A lysine projects from a helix of the target, a type VI secretion protein from Bacillota, in a site it shares with several tyrosines and an aspartate-rich loop. The binder is a nanobody, and each chain is numbered sequentially, without antibody numbering. Every structure and binding effect here is a computer prediction rather than a measurement.

Target: MQNVIDQMEVQEFKKRNWKILGIINILSPSYHKLDSIYDVLKNDDRGTYKDYIYSVNFLVQEKYINIRNSASHKYEDLADCDDYSELEANLSSKGTRLLKGNIIDDMVTG

Starting nanobody: QVQLAETGGGLVQPGGARTLSCAASESIKRFLSMGWYRQAPGKPRELVAEILKGGKKEYGDSLKGRFTISRDNAANTVNLQMNNLAPEDTALYYCNAQTLVGRGLIDYWGQGTQVTVSS

In silico complex, binder last:
Amino acid sequence: MQNVIDQMEVQEFKKRNWKILGIINILSPSYHKLDSIYDVLKNDDRGTYKDYIYSVNFLVQEKYINIRNSASHKYEDLADCDDYSELEANLSSKGTRLLKGNIIDDMVTG
Amino acid sequence: QVQLAETGGGLVQPGGARTLSCAASESIKRFLSMGWYRQAPGKPRELVAEILKGGKKEYGDSLKGRFTISRDNAANTVNLQMNNLAPEDTALYYCNAQTLVGRGLIDYWGQGTQVTVSS
Repeated sequence: MQNVIDQMEVQEFKKRNWKILGIINILSPSYHKLDSIYDVLKNDDRGTYKDYIYSVNFLVQEKYINIRNSASHKYEDLADCDDYSELEANLSSKGTRLLKGNIIDDMVTG
Repeated sequence: QVQLAETGGGLVQPGGARTLSCAASESIKRFLSMGWYRQAPGKPRELVAEILKGGKKEYGDSLKGRFTISRDNAANTVNLQMNNLAPEDTALYYCNAQTLVGRGLIDYWGQGTQVTVSS
């Protein structure tokens, strides 16, 4: 039972990552607020806001998305920022290649 | 290494109120989340409340409305206000903090503080 539950959570993480990239791709090339992206995601994903931030952090660390402070336009690490509501993201070239199937990542699957 | 210290536990009459406080050894602004979990004897540990960076709050399903989490940045504490306490709220209450490290998370836990609601 626990192993099945753990596998379901990993599958939900993989799907969430793909959904986030898909949303950002539709909105590209412009930067969009993380909370705006989340508002779209939560219509099709049952994860919490914390799950969302964890996925966003993964995508930033893997360089599939670019992230910046919406006021200063400077990079701001999710670990160091004061407030996630001040951050915005767009799709990187690596993220584009992932969505097109030129890069394979088993932690990002549609 | 982050240290979390809970205070505020003890014996409470049914219908009473109590505030738990969790002090952190590092600035609470740096954490992805801080919150409270509880564990009653023979039951699994469950989320009571958590507050995320930026102020978003989450509550356990059966606890919303009676319990309120808040952050005090000046005191560097996260507080849990518990109202209208009942015997089913008797549990060991743990402070938790989570931080992003690279692609992952690290959990920190306090030692816990006992809240006992007598009948």

That lysine, the target's Lys50, starts out surrounded by the binder's Leu32, Glu50, Leu52 and Gln98. The binder's CDR2 also reaches the acidic loop, while CDR3 lies along the target's helical stretch from Tyr54 to Glu62. Each design mutates the running best, initially this nanobody.

What happens with R30K in CDR1 and K56R in CDR2? The design ranks better, and both mutations are carried forward. Binder position 30 gives up a salt bridge to the target's Asp80 and only grazes Ala79. Binder Arg56 stays against the target's Tyr49 and adds a salt bridge to Asp35. Arginine's longer reach may explain the gain, though neither mutation is tested alone.

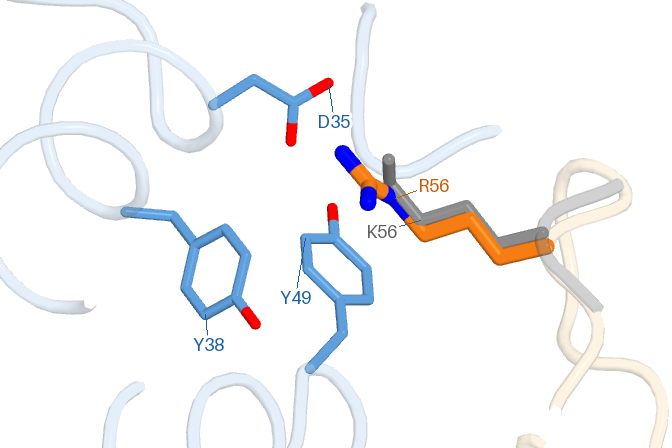
K56R beside target Asp35, Tyr38 and Tyr49, with the old side chain gray, the new one orange and target residues blue. In every panel, a dashed line is a polar contact in that particular model; the description keeps to bonds found in a majority of the models.

How do G54A in CDR2 and G102M in CDR3 fare? Computed binding goes down sharply, and the complex cannot be modelled reliably. Previously, binder Gly54 skimmed the target's Asp82 and Asp83, and the backbone of binder Gly102 hydrogen-bonded to the target's Asn57. Either spot may lack room for a side chain or need glycine's flexibility.

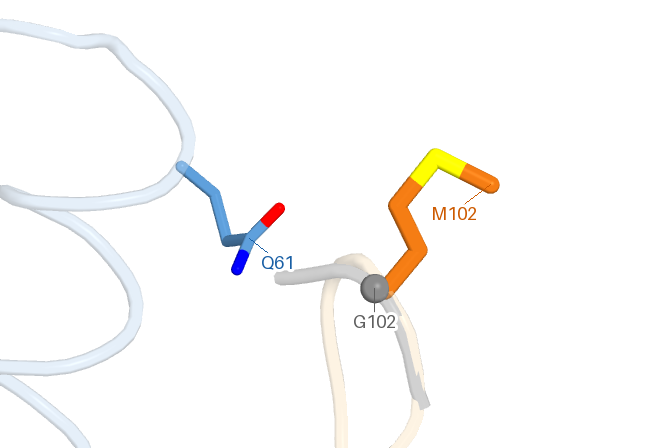
G102M near target Gln61.

What about K53R in CDR2 with R103Y in CDR3? This design is far inferior by the score. Like the lysine, binder Arg53 hydrogen-bonds to the target's backbone at Leu78, Ala79 and Cys81. Binder Tyr103 still lies against the target's Phe58 and Gln61, trading a salt bridge with Glu62 for hydrogen bonds to Glu62 and Tyr54. With so much preserved, the contacts do not explain the size of the drop.

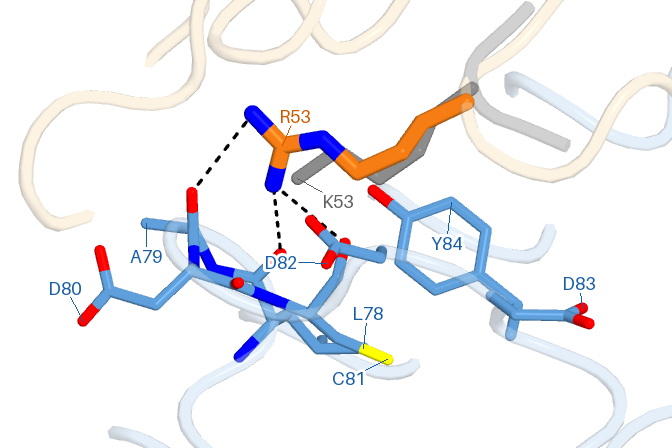
K53R at the target loop from Leu78 to Asp83, with Tyr84.

Where do L32I in CDR1 and E50D in CDR2 lead? The modelled interface deteriorates. Binder Asp50 keeps the salt bridge to the target's Lys50, but binder Ile32 touches only the target's Tyr84, whereas leucine also reached Lys50 and Ile53. Branching close to the backbone seems to fill this space less well.

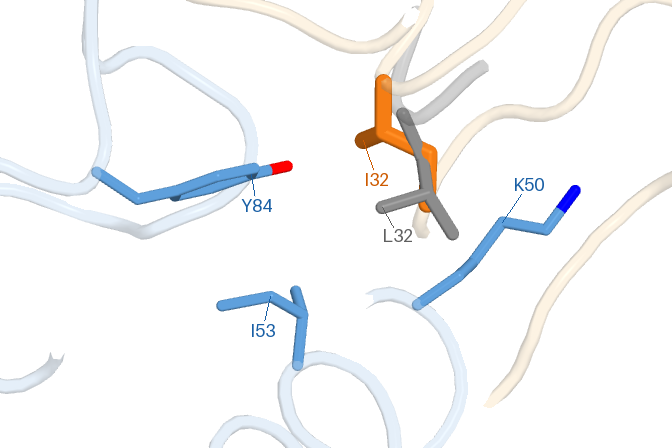
L32I among target Lys50, Ile53 and Tyr84.

Suppose the mutations are K30L and K53L? The design ranks far worse, with no dependable binding arrangement. Binder Lys30 was marginal, but Lys53 hydrogen-bonded to the target loop's backbone and rested against Cys81, Asp82 and Tyr84. Leucine's side chain cannot donate hydrogen bonds, making K53L the likelier cause.

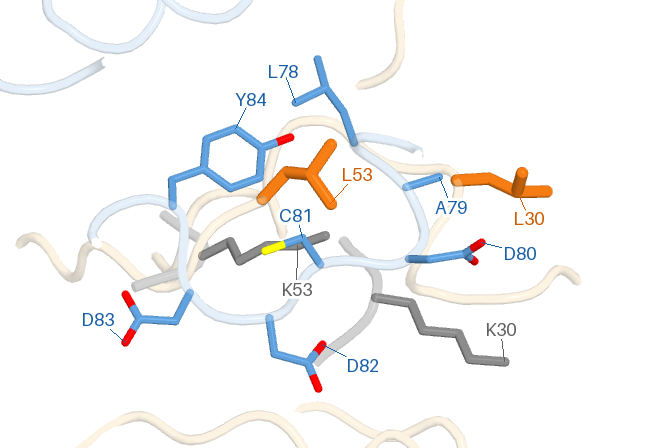
K53L and K30L with target residues Leu78 through Tyr84.

What follows from K29R and L32F, both in CDR1? The modelled interface improves, and this becomes the running best. Binder position 29 has no lasting hold on the target before or after. Binder Phe32 keeps leucine's contacts with the target's Lys50, Ile53 and Tyr84 and adds Tyr54, suggesting that a flat ring suits this tyrosine-lined patch.

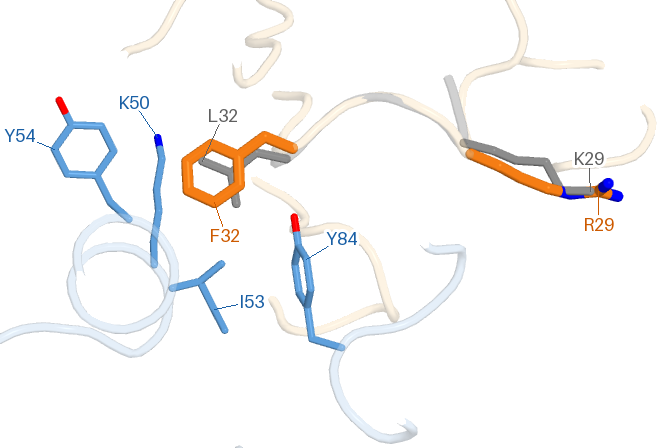
L32F and K29R with target Lys50, Ile53, Tyr54 and Tyr84.

How does CDR3 respond to L100P and R103N? The result is far inferior by the score, and the binder's placement becomes uncertain. Binder Leu100 had covered the target's Asn57, Leu78 and Ala79, while Arg103 spanned Phe58, Gln61 and Glu62. Both replacements are shorter, and proline may also distort the loop.

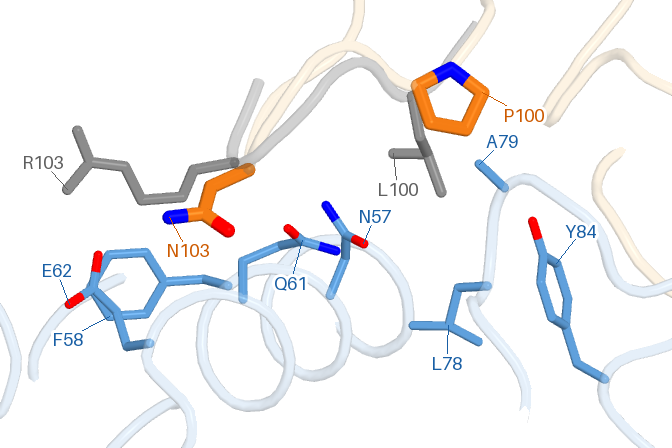
R103N and L100P, overlaid on the earlier design's pose, with target Asn57, Phe58, Gln61, Glu62 and Leu78.

What do M34I in CDR1 and D107Q in CDR3 do? Computed binding goes up, and both join the running best. Neither position contacts the target steadily, before or after, although binder Glu58 gains a hydrogen bond to the backbone of the target's Lys50. An indirect effect on the binder's loops is possible, but the cause is unclear.

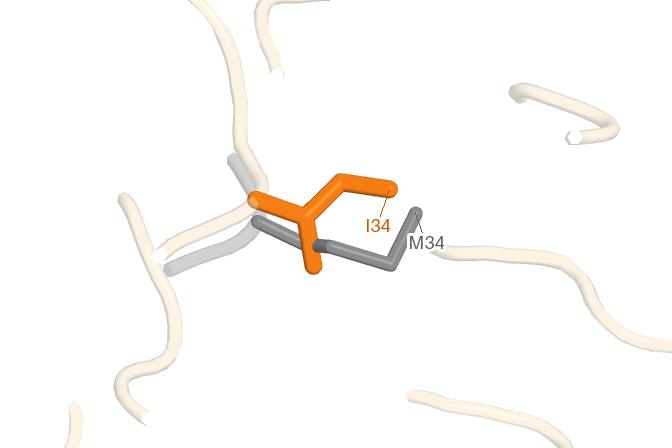
M34I, with no target residue near enough to draw.

What is the effect of S33T in CDR1 with R103I? The ranking is essentially unchanged, and the running best stands. Binder Thr33 touches the target's Lys50 without serine's hydrogen bond. Binder Ile103 loses the salt bridge but still covers the target's Phe58, Gln61 and Glu62, and binder Leu100 picks up the target's Tyr54. Nonpolar contact may be enough at position 103.

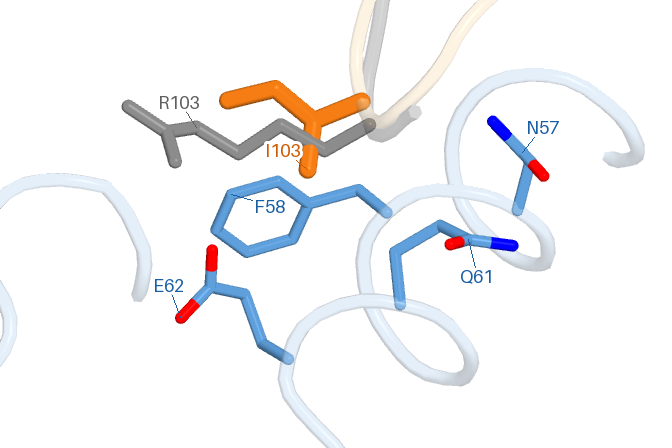
R103I beside target Asn57, Phe58, Gln61 and Glu62.

How do K30N and L100I compare with the running best? They rank far worse. Binder Asn30 loses only a faint touch on the target's Ala79, while binder Ile100 keeps the target's Asn57 but lets go of Leu78. Leucine's shape may be needed to span helix and loop, though these losses look small for such a fall.

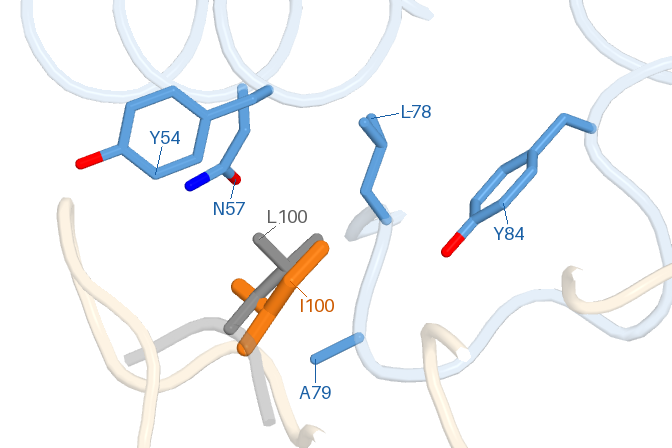
L100I with target Tyr54, Asn57, Leu78, Ala79 and Tyr84.

What comes of L52E and K53V in CDR2? The modelled interface deteriorates badly. Binder Glu52 keeps the target's Lys50 but loses Tyr49, and binder Val53 touches the target's Ile53 and Tyr84 without hydrogen-bonding to the loop. Binder Phe32, Ser33 and Glu50 also shed contacts, suggesting that these CDR2 residues help seat their neighbours.

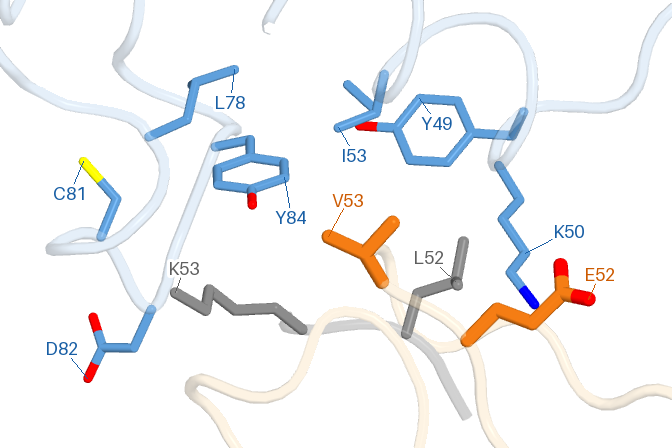
K53V and L52E with target Tyr49, Lys50, Ile53, Leu78, Cys81 and Tyr84.

And G54P with the CDR3 mutation L105W? Computed binding goes down steeply. Binder Pro54 meets the target's Asp83, and Trp105 extends leucine's contact with the target's Tyr54 to Val4, Ile53 and Asn57. However, binder Ser33 and Lys53 lose hydrogen bonds to the target's Lys50 and Leu78, and binder Leu52 leaves the target's Tyr49. Added bulk or stiffness may disturb the existing fit.

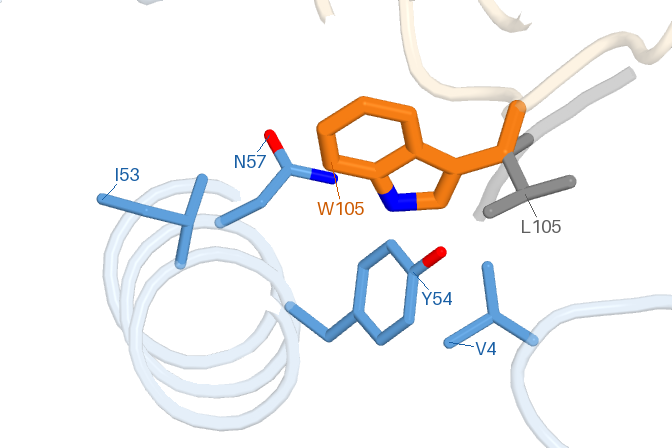
L105W among target Val4, Ile53, Tyr54 and Asn57.

Where does L52V land when paired with G104N in CDR3? It ranks far worse. Binder Val52 keeps the target's Tyr49 and Lys50 and adds Ile53, while Asn104 loses glycine's light touch on the target's Tyr54 and Asn57. Despite new contacts elsewhere, binder Lys53 loses its hydrogen bonds to the target's Leu78 and Cys81, which may be the larger cost.

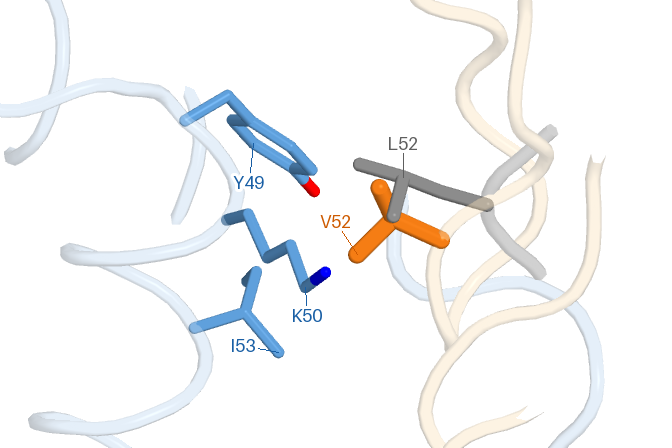
L52V beside target Tyr49, Lys50 and Ile53.

What if the mutations are F32W and L105I? The design is far inferior by the score. Binder Trp32 touches the same target residues as phenylalanine, and Ile105 still meets the target's Tyr54. Binder Ser33 loses its hydrogen bond to the target's Lys50, but so did the S33T design without penalty, so the contacts leave this unexplained.

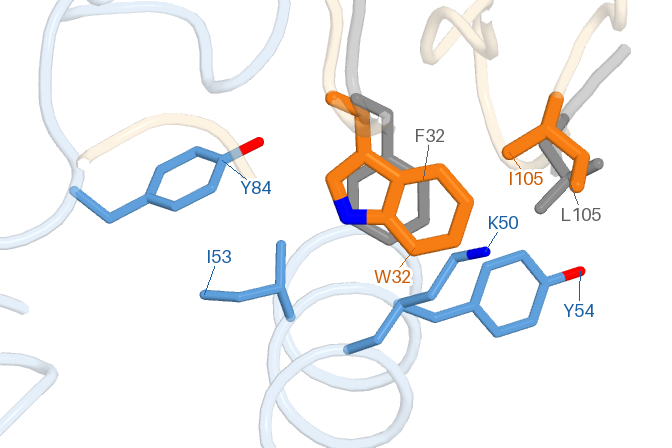
F32W and L105I with target Lys50, Ile53, Tyr54 and Tyr84.

How does F32L perform alongside R103P? Computed binding goes down. Binder Leu32 forfeits the target's Tyr54, and Pro103 retains only the target's Gln61, leaving Phe58 and Glu62. Hydrogen bonds from binder Ser33 and Glu58 to the target's Lys50 also vanish. Reduced coverage of the helix could account for the decline.

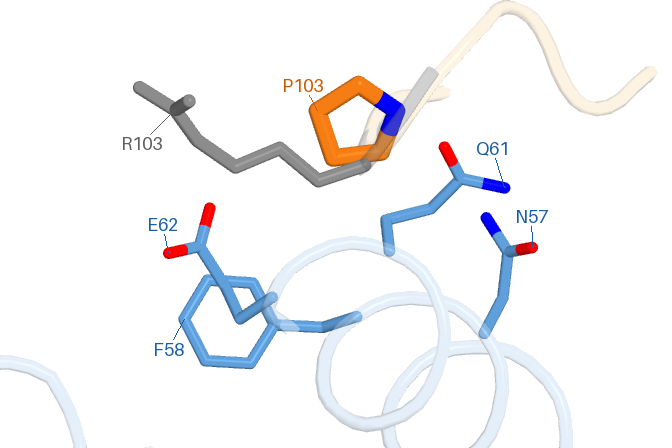
R103P near target Asn57, Phe58, Gln61 and Glu62.

What do R103F and L105Y bring to CDR3? The design ranks worse. Binder Phe103 covers the target's Phe58, Gln61 and Glu62 without the salt bridge, and Tyr105 meets the target's Tyr54 as leucine did. Since the R103I design tolerated losing that bridge, ring shape at either position is the more plausible problem.

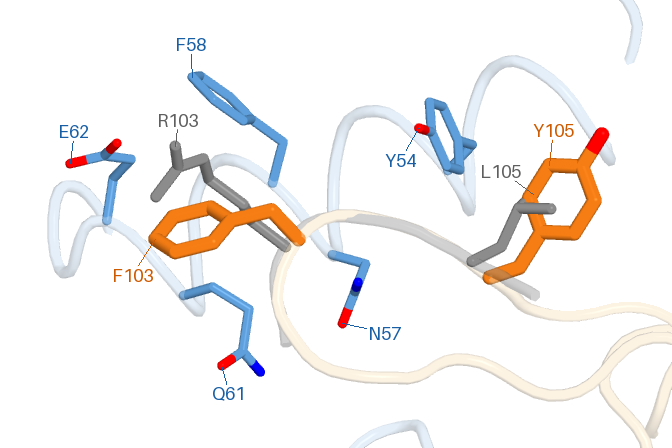
R103F and L105Y along target Tyr54, Asn57, Phe58, Gln61 and Glu62.

What results from K53L with G102A? The modelled interface deteriorates greatly, and the binder shifts position. Binder Leu53 loses the hydrogen bonds to the loop and merely brushes the target's Ile53, Asn57, Leu78 and Tyr84. Binder Ala102 loses glycine's backbone bond to the target's Asn57. Both CDR2 and CDR3 thus appear to lose an anchor.

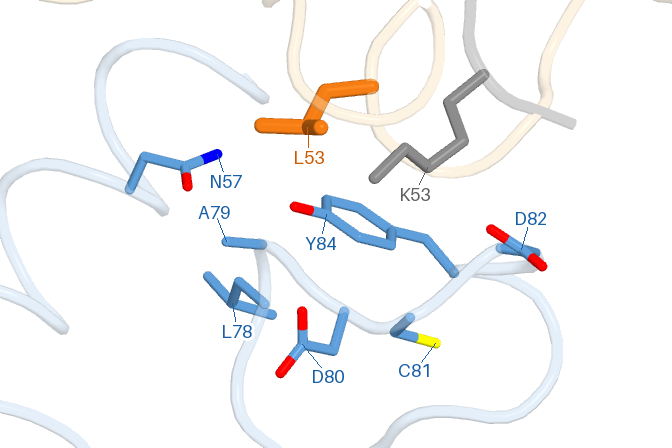
K53L with target Asn57, Leu78, Ala79, Cys81, Asp82 and Tyr84.

How do K30R and R103A turn out? Computed binding holds about level, so neither is kept. Binder Arg30 restores the salt bridge to the target's Asp80, while Ala103 loses the target's Glu62 but still touches Phe58 and Gln61. The effects may cancel, or both bridges may matter little.

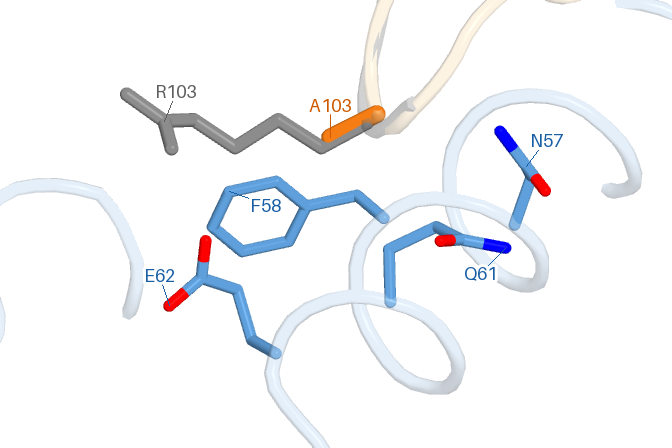
R103A beside target Asn57, Phe58, Gln61 and Glu62.

The overall best design carries K29R, R30K, L32F, M34I, K56R and D107Q. It ranks far better than the start, and its interface is predicted with confidence.

Final nanobody: QVQLAETGGGLVQPGGARTLSCAASESIRKFFSIGWYRQAPGKPRELVAEILKGGRKEYGDSLKGRFTISRDNAANTVNLQMNNLAPEDTALYYCNAQTLVGRGLIQYWGQGTQVTVSS

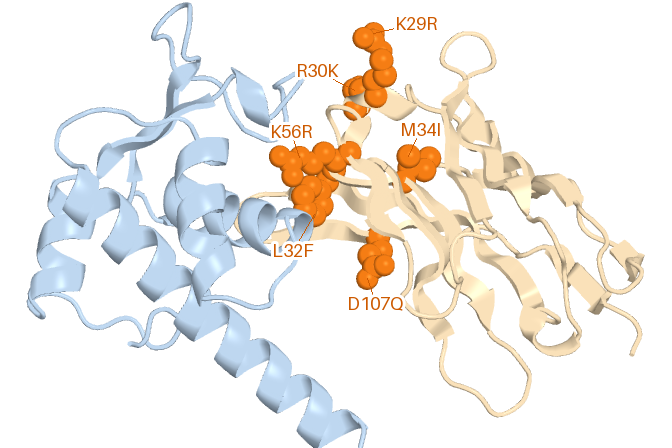
The final complex, with the target pale blue, the binder pale orange and side chains that differ from the start as orange spheres.

Because the mutations come in pairs, the lessons for individual positions are inferences. The predictions favor enclosing the target's Lys50 with the binder's acidic Glu50, polar Ser33, Glu58 and Gln98, and nonpolar Leu52 and Phe32, whose ring also reaches the target's Tyr54 and Tyr84. They favor lysine at binder position 53 to hydrogen-bond with the acidic loop's backbone, and arginine at 56 to reach the target's Asp35. Along the helix, they favor the binder's Leu100 and Leu105 for packing and Gly102 for its backbone bond.

Binder position 103 is more forgiving: designs with isoleucine or alanine hold level, although those with aromatics, proline or asparagine fall. The predictions argue against replacing binder Lys53 or the glycines at 54, 102 and 104, putting tryptophan at 32, or swapping the interface leucines for β-branched or bulkier side chains.